# Designing a minibinder against a ketosteroid isomerase-like protein

The target is a ketosteroid isomerase-like protein from Tumebacillus.

Target sequence: MNKTLIAELNLFLKRYEDATNSHDFAQVAELIAEDAIYWFTDSSCEGIAAIRAYFDQGWATVKEEVYSIRGVRWIAQSDTVSTCTYEFYWQGYIEGVLCEGGGRGTNVLVKQGGRWQIIHEHLSIEQK

Starting binder sequence: REERLRRLRQELLFAVARRQGIDTDNFDPRSERFQRVYKLVKEISPRYVDDPDGLSLAYEEVLRALQ

Computed backbone of the complex, before any changes:
């Protein structure tokens, strides 16, 4: 296990969590590949424009959203490609009512030009 | 009147979401299914707050639109 690499990858996920909580896609976009693919329960987003629309729509729907990532496991890693699983949690207000949810995620990252970027994210809203 | 509309939309949103099989205690607010309900609820006429049957009428309107 490469402790320096794992520390670098954990810092990347913390940046992603922080960018998501900024509610500003410009910050999230710095961490996502232009041609990334995101899969959700009943939809998929292919490419950064679709991913932006997904994030922006969510922030418009859920006010004061707080998103967190927990239980990160790096199940495969190298200097150029890495894959993790994690649990995610969100809470915020929809039409003035406090709501929450969560599930599990899988992300695939590649390092290009000295930067890690997400090329794939798959979320499931039910814990298993 | 504004407060009554807000309450109507709250009740309508979660009632319709549950009717559509969404677990309102743990759901994905960005899902296509939830987003469609949300948008329809936001578009409901404010006039429903003036009708004693307004919630029921708005509910049926949203369900019809989802078909």
């Amino acid at each position: 296990m490469n402790k320096t690499l794992i520390a670098e990858l954990n810092l990347f996920l913390k940046r992603y969590e922080d960018a998501t909580n900024s509610h500003d896609f410009a910050q999230v976009a710095e961490l996502i590949a232009e041609d990334a693919i995101y899969w959700f329960t009943d939809s998929s987003c292919e490419g950064i424009a679709a991913i932006r629309a997904y994030f922006d729509q969510g922030w418009a729907t859920v006010k004061e959203e707080v998103y967190s990532i927990r239980g990160v496991r790096w199940i495969a890693q190298s200097d150029t490609v890495s894959t993790c699983t994690y649990e995610f949690y969100w809470q915020g207000y929809i039409e003035g009512v406090l709501c929450e949810g969560g599930g599990r995620g899988t992300n695939v990252l590649v390092k290009q030009g000295g930067r890690w970027q997400i090329i794939h994210e798959h979320l499931s809203i039910e814990q298993k | 009147r504004e407060e009554r509309l807000r309450r109507l939309r709250q009740e309508l949103l979660f009632a319709v979401a549950r009717r559509q099989g969404i677990d309102t205690d743990n759901f994905d607010p960005r899902s296509e299914r939830f987003q469609r309900v949300y948008k329809l609820v936001k578009e409901i006429s404010p006039r429903y707050v003036d009708d004693p049957d307004g919630l029921s009428l708005a509910y049926e309107e949203v369900l019809r639109a989802l078909q």

All structures and binding effects here are computed rather than measured, and the predictions may be mistaken.

## The first helix and the loop

What does E3A do in the binder's first helix?

It is predicted to be harmless, with no real gain either. Neither Glu3 nor the alanine makes lasting contact with the target, which probably explains the indifference. The starting binder remains the parent sequence.

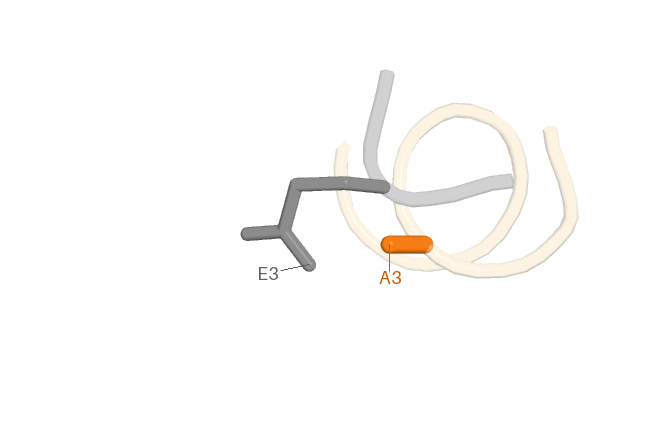
E3A, with no target residue near enough to draw; close-ups show the old side chain in gray, the new one in orange and target residues in blue. Dashes in these pictures mark polar contacts in a single prediction; only those that persist from model to model count as bonds in the text.

What comes of F27L+F34M, in the binder's loop and second helix?

Predicted affinity falls sharply. The binder's Phe27 rests against the target's Trp90, Ile94 and Cys99, and its backbone hydrogen-bonds to Trp90. Leucine loses that bond and the Cys99 contact, while methionine gives up the contact Phe34 had with the target's Ile94. This hydrophobic patch may suit flat rings better than aliphatic chains, though the two changes cannot be judged separately.

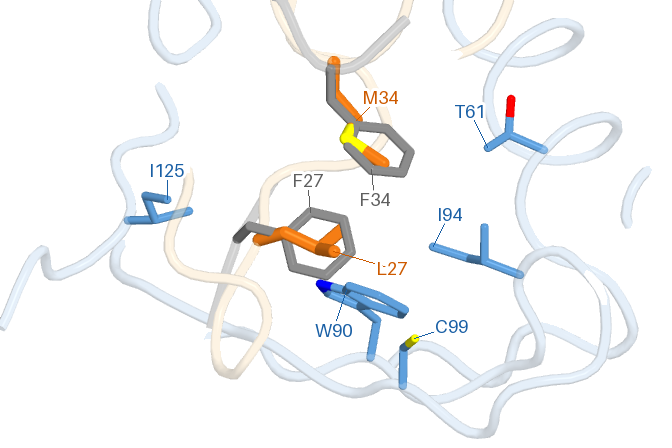
F27L+F34M beside the target's Trp90, Ile94 and Cys99.

How does Q10A fare in the first helix?

Predicted affinity increases, and this design becomes the parent sequence. The binder's Gln10 hydrogen-bonds to the backbone of the target's Glu95 and leans on Val97, whereas alanine only grazes them. Meanwhile the binder's Arg6 comes to rest against Glu95 and its Tyr38 forms a hydrogen bond to it. A smaller side chain may let these neighbours settle around the glutamate.

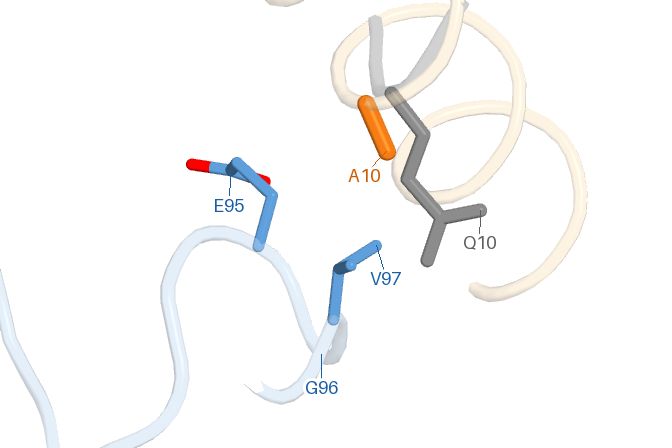
Q10A near the target's Glu95, Gly96 and Val97.

What happens with R6H+D28I, in the first helix and the loop?

The pair is predicted to be very harmful. The binder's Arg6 simply lies against the target's Glu95, and histidine adds hydrogen bonds to Glu95 and the Gly96 backbone. In the loop, however, the binder's Asp28 hydrogen-bonds to the target's Thr41, which isoleucine cannot do; it keeps only the contact with Ile125. Losing that polar anchor is a plausible cause, but neither change is tested alone.

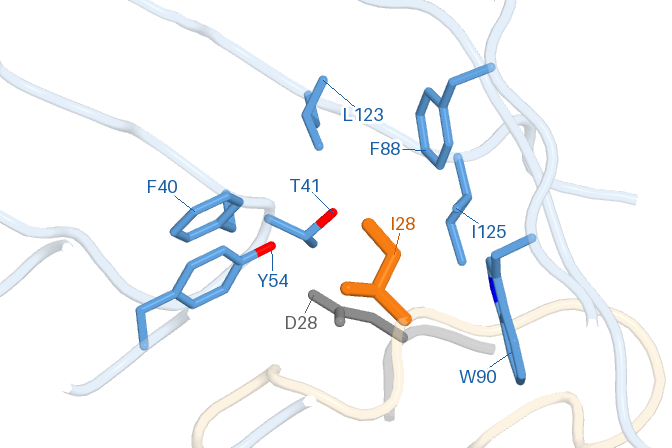
D28I among the target's Phe40, Thr41, Tyr54 and Ile125.

What is the effect of N26A in the loop?

Predicted affinity decreases. The binder's Asn26 sits against the target's Gly101 and hydrogen-bonds to the backbone of Gly102 and Glu126. Alanine has no amide to offer and merely brushes the target's Ile125. Next door, the binder's Phe27 loses its bond to Trp90 and its contact with Cys99, suggesting that the asparagine holds the loop in position.

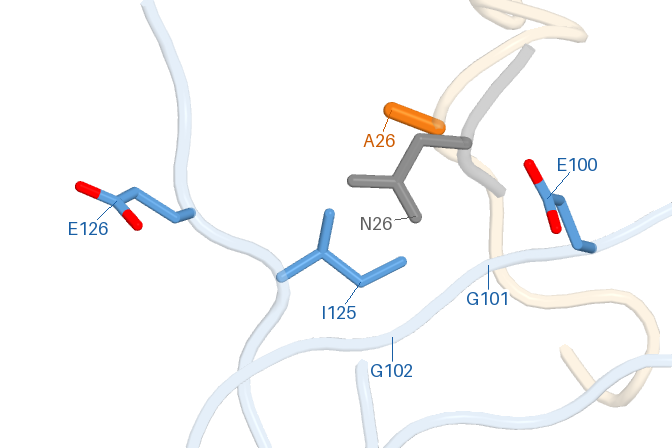
N26A beside the target's Gly101, Gly102, Ile125 and Glu126.

## The loop and the second helix

Where does R30G+K42R lead?

Predicted affinity rises, and both changes pass into the parent sequence. In the binder's loop, Arg30 lies against the target's Tyr54 and Gly58 and forms a salt bridge with Glu65, while glycine only skims Tyr54 and Gln57. In the second helix, Lys42 hardly reaches the target's Glu95, but arginine makes a salt bridge with it. The gain could come from that bridge, from glycine's freedom to bend the loop, or from both.

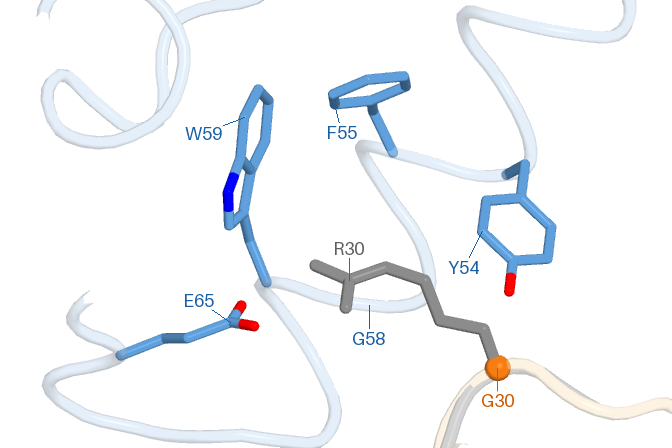
R30G near the target's Tyr54, Gly58 and Glu65.

How does the loop respond to D28E?

The change is predicted to be harmless but no improvement, so the parent sequence keeps aspartate. The binder's Asp28 now hydrogen-bonds to the target's Thr41 and Tyr54. Glutamate keeps the Thr41 bond and adds one to that residue's backbone, but it loses Tyr54 and brings its negative charge close to the target's Asp42. These effects may roughly cancel.

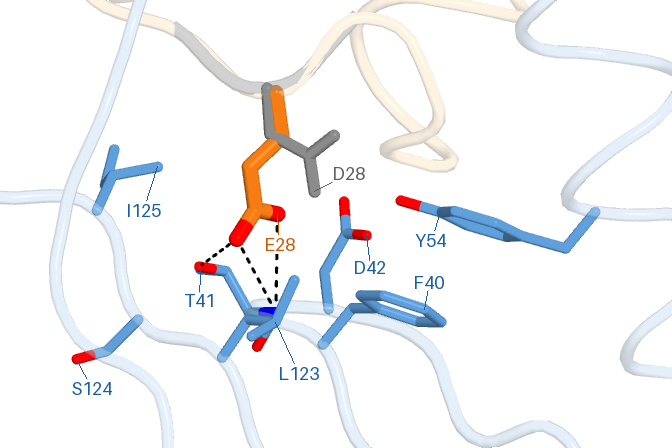
D28E with the target's Thr41, Asp42, Tyr54 and Ile125.

What follows from R33D in the second helix?

Predicted affinity drops steeply, and the binder is modelled in a different position. The binder's Arg33 hydrogen-bonds to the target's Asp42 through its backbone, while aspartate has no lasting contact. A backbone bond needs no particular side chain, so the contacts alone do not explain the loss. Arginine may help by supplying positive charge near an acidic loop, or by supporting the binder's own shape.

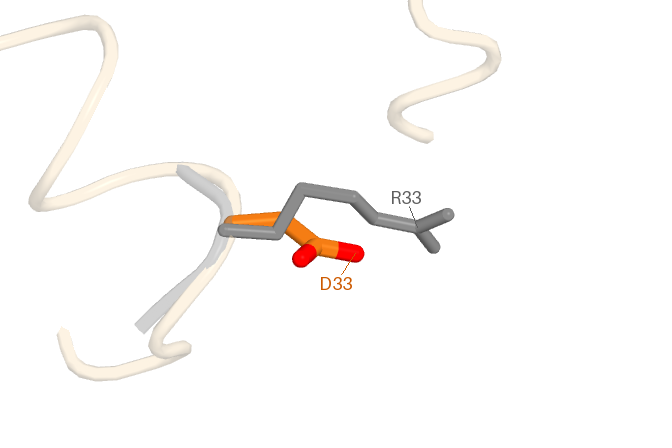
R33D, with the earlier binder overlaid on the new pose and no target residue near enough to draw.

What about D28L+Q35Y, in the loop and second helix?

This design is predicted to be very harmful to binding, and it cannot be placed reliably on the target. In the parent sequence, Asp28 bonds to the target's Thr41 and Tyr54, and Gln35 lies along Gln57 and bonds to Thr61. Leucine's side chain cannot form hydrogen bonds, and tyrosine is much bulkier than glutamine. Either could be responsible.

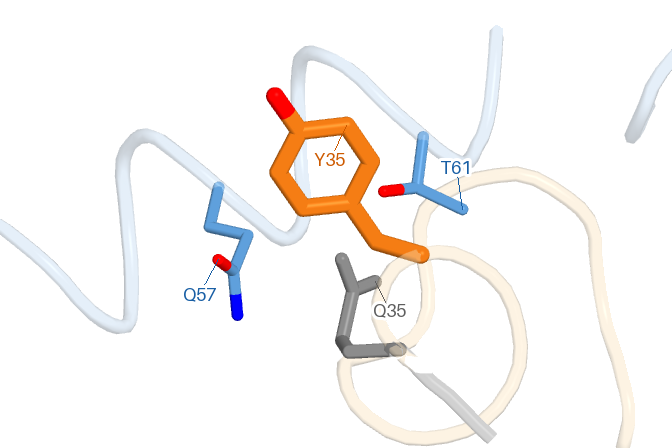
Q35Y overlaid on the parent sequence's pose, beside the target's Gln57 and Thr61.

## Both helices and the loop between them

How does L13F+E32Q, with a change in each helix, turn out?

Predicted affinity decreases greatly. The binder's Leu13 lightly touches the target's Ile94 and Glu95, and phenylalanine makes no steady contact. Glutamine keeps Glu32's backbone bond to the target's Asp42 and its fit against Asp42 and Ser43, while removing a close pairing of negative charges. These contacts do not account for the loss. The larger ring at 13 might disturb the binder's own packing, but that is untested.

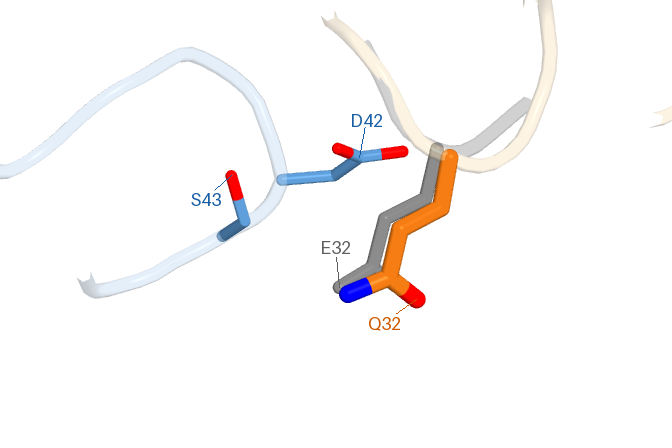
E32Q next to the target's Asp42 and Ser43.

What does Y38V bring to the second helix?

It is predicted to be harmful. The binder's Tyr38 spans the target's Thr61, Ile94 and Glu95, whereas the short valine only just reaches Thr61. The binder's Phe27 also loses touch with Cys99. Its Phe14 gains contact with Ile94, but that apparently cannot replace a ring long enough to bridge the target's helix and strand.

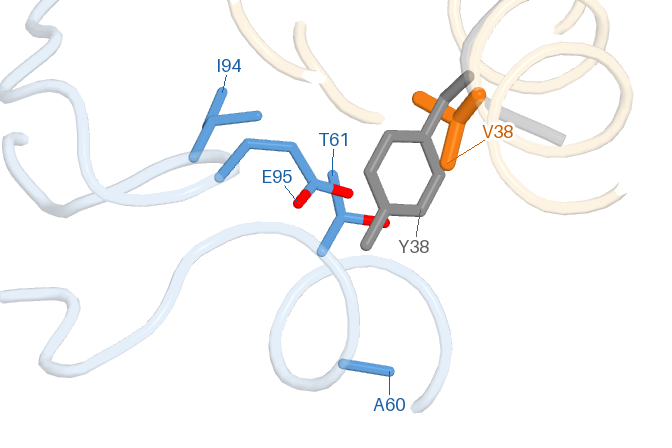
Y38V with the target's Thr61, Ile94 and Glu95.

How does N26A behave now that the parent sequence carries Q10A+R30G+K42R?

Predicted affinity falls again, this time by a large margin. The binder's Asn26 bonds to the backbone of the target's Gly102 and Glu126 give way to faint contact with Ile125, Glu126 and Gln127. As before, the binder's Phe27 loses its Trp90 bond and Cys99 contact. Seeing this in both backgrounds strengthens the inference that the asparagine positions its neighbour.

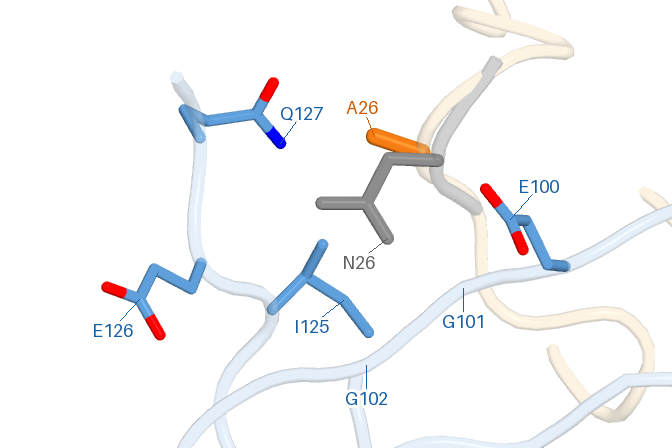
N26A near the target's Gly102, Ile125, Glu126 and Gln127.

What is the result of F27Y in the loop?

The change is predicted to be severely harmful, and no dependable binding arrangement emerges. Tyrosine adds only a hydroxyl to the binder's Phe27, but that ring nestles among the target's Trp90, Ile94 and Cys99. The site probably has neither the room nor a bonding partner for a polar tip. Together with the earlier leucine design, this suggests a close fit to phenylalanine.

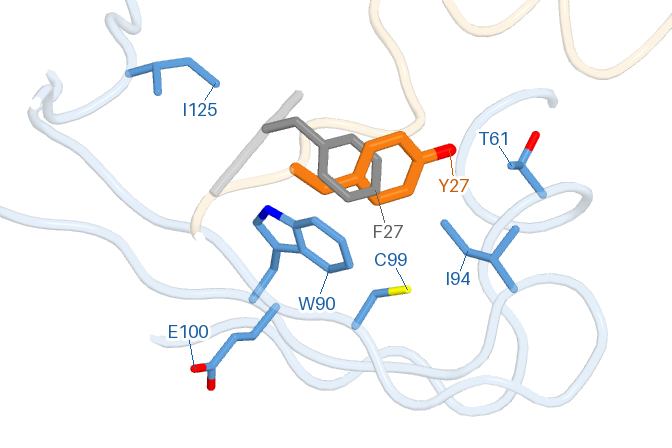
F27Y overlaid on the parent sequence's pose, among the target's Trp90, Ile94 and Cys99.

## The second helix and its neighbours

What does E32K do at the start of the second helix?

It is predicted to be helpful and joins the parent sequence. Lysine keeps the backbone bond to the target's Asp42 and the contacts with Asp42 and Ser43, without Glu32's opposing negative charge. Relief of that repulsion is the likely benefit. Glutamine offered the same relief, which casts suspicion on L13F in that earlier pair. The binder's Arg9 also gains a salt bridge with the target's Glu95, though this appeared in poorer designs too.

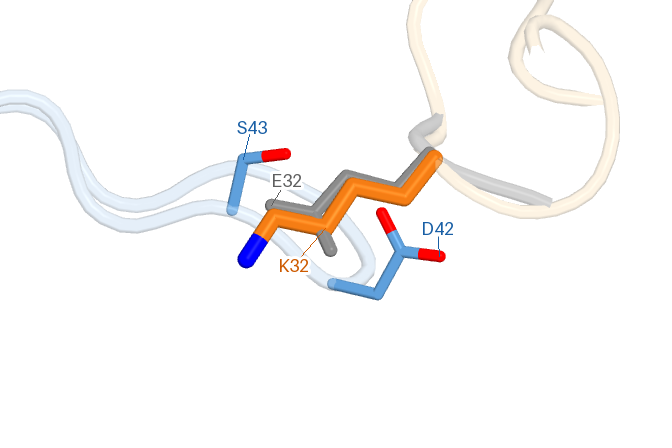
E32K beside the target's Asp42 and Ser43.

What happens when the second helix takes F34A+R42D?

Predicted affinity plunges, and the binder's position becomes uncertain. Alanine removes the Phe34 ring that meets the target's Ile94. Aspartate replaces the binder's Arg42, a salt-bridge partner of the target's Glu95, with a charge that should repel it. Both changes look costly, and their shares are unknown.

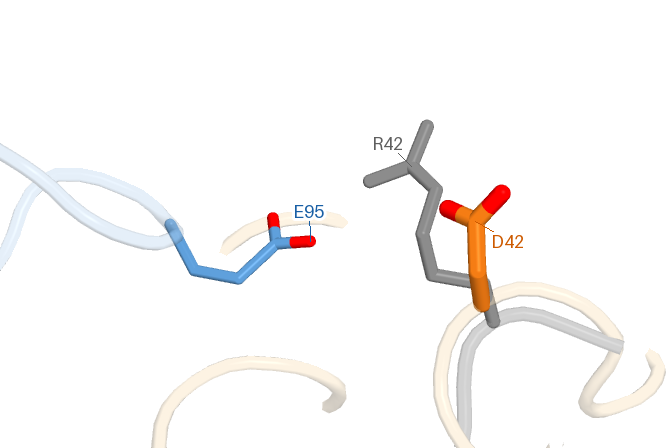
R42D overlaid on the parent sequence's pose, next to the target's Glu95.

How does K32F+Q35N fare in the same helix?

Predicted affinity decreases markedly. Phenylalanine retains Lys32's backbone bond to the target's Asp42 but no longer nestles against Asp42 and Ser43. Asparagine, shorter than the binder's Gln35, bonds to the target's Gln57 instead of Thr61. Farther off, the binder's Phe27 loses its Trp90 bond and Ile94 contact, and its Phe14 leaves Cys99. One or both changes seem to shift the binder on the hydrophobic patch.

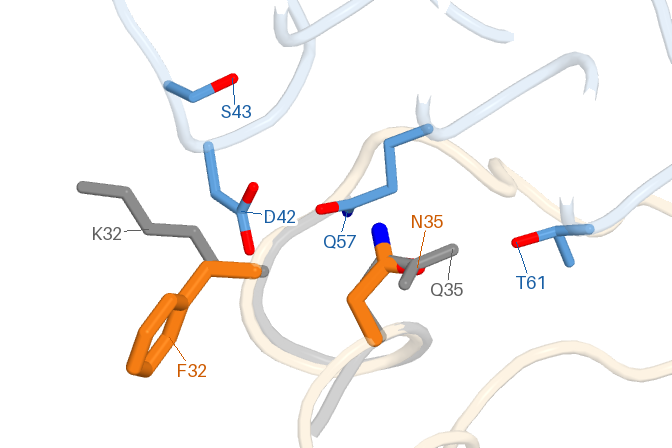
K32F+Q35N with the target's Asp42, Ser43, Gln57 and Thr61.

And what of R33N, also in the second helix?

It is predicted to be very harmful, leaving no trustworthy model of the complex. Asparagine is neutral, so added negative charge cannot be the whole story behind the earlier aspartate result. Something about the binder's Arg33 itself, perhaps its charge or length, seems to matter, although its only steady contact is the backbone bond to the target's Asp42.

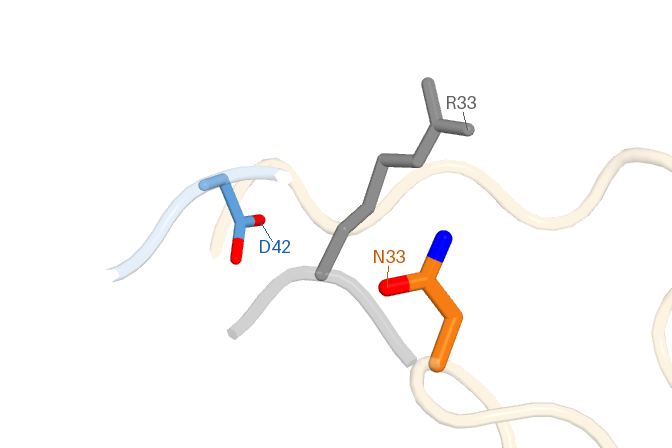
R33N overlaid on the parent sequence's pose, near the target's Asp42.

What comes of R9A+F34W, across the two helices?

Predicted affinity falls a long way, and the binder finds no convincing placement. Alanine cannot make the salt bridge between the binder's Arg9 and the target's Glu95. Tryptophan may be too large for the space Phe34 occupies against the target's Ile94. Every design that replaces Phe34 does badly, but each also carries another change.

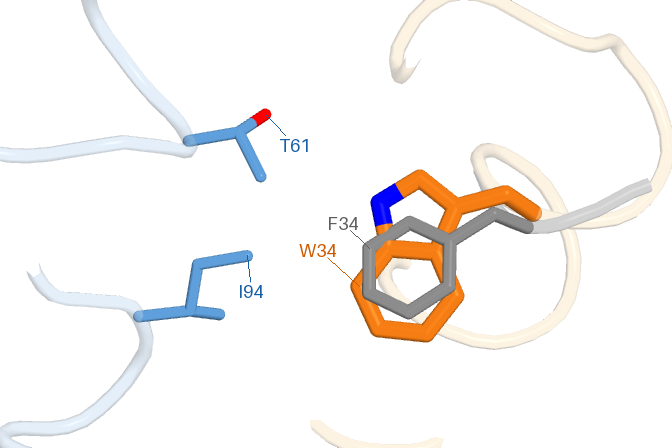
F34W overlaid on the parent sequence's pose, beside the target's Thr61 and Ile94.

How does the second helix respond to K32N+K39Q?

The pair is predicted to be harmless, without an advantage, so the parent sequence stays. Asparagine keeps Lys32's backbone bond and contact with the target's Asp42, adds a bond to that residue's backbone, and loses Ser43. The binder's Lys39 only brushes the target's Gln57, and glutamine has no steady contact. Position 32 therefore may not need a positive charge.

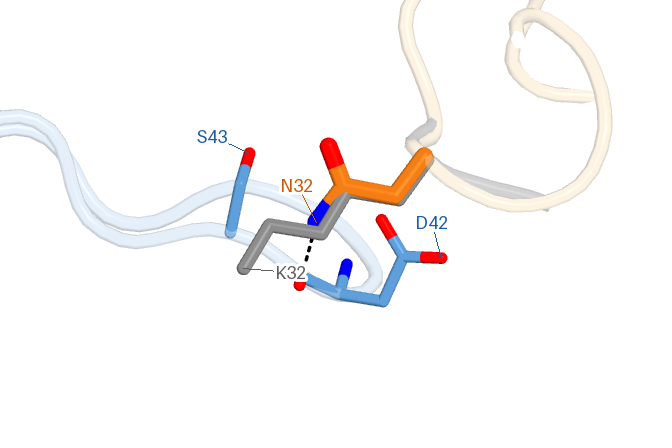
K32N next to the target's Asp42 and Ser43.

## The whole interface

The best design carries Q10A+R30G+E32K+K42R. Its predicted affinity is far higher than that of the starting binder, and its interface is modelled with confidence.

Its sequence is: REERLRRLRAELLFAVARRQGIDTDNFDPGSKRFQRVYKLVREISPRYVDDPDGLSLAYEEVLRALQ

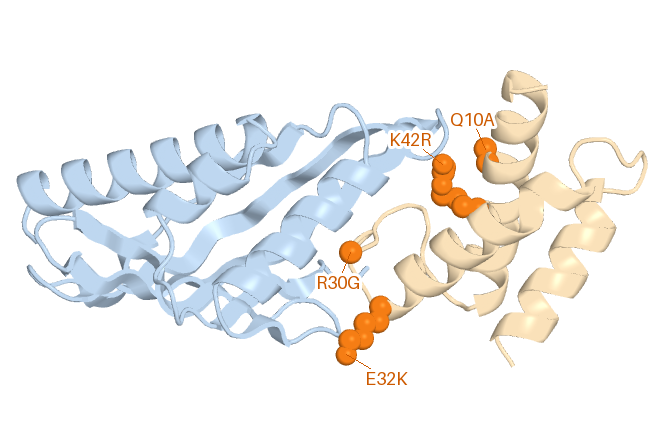
The final complex, with the target in pale blue, the binder in pale orange and the side chains that differ from the start as orange spheres.

The predictions favor a binder that covers the target's Trp90, Ile94, Val97 and Cys99 with aromatic rings. The clearest cases are the binder's Phe27, which does not tolerate even an added hydroxyl, and Tyr38, which reaches from the target's Thr61 to Glu95. Phe34 also looks worth keeping, on evidence from paired changes. The binder's Phe14 and Pro29 complete the cover but are never varied.

Around this patch, the predictions favor well-placed polar groups on the binder. Asn26 bonds to the target's backbone at Gly102 and Glu126, an aspartate or glutamate at 28 bonds to Thr41, and Gln35 reaches Thr61. Near the target's Glu95, the best design has arginines at 9 and 42 and a small residue at 10; its glycine at 30 is supported only together with Arg42. Near the target's Asp42, the preference is for arginine at 33 and lysine, or probably asparagine, at 32.

The predictions argue against acids at binder positions 32 and 33 and against shortening the side chains at 26, 33 or 38. Less certainly, they discourage an acid at 42, hydrophobic residues at 28 and bulky rings at 13, 32 or 35.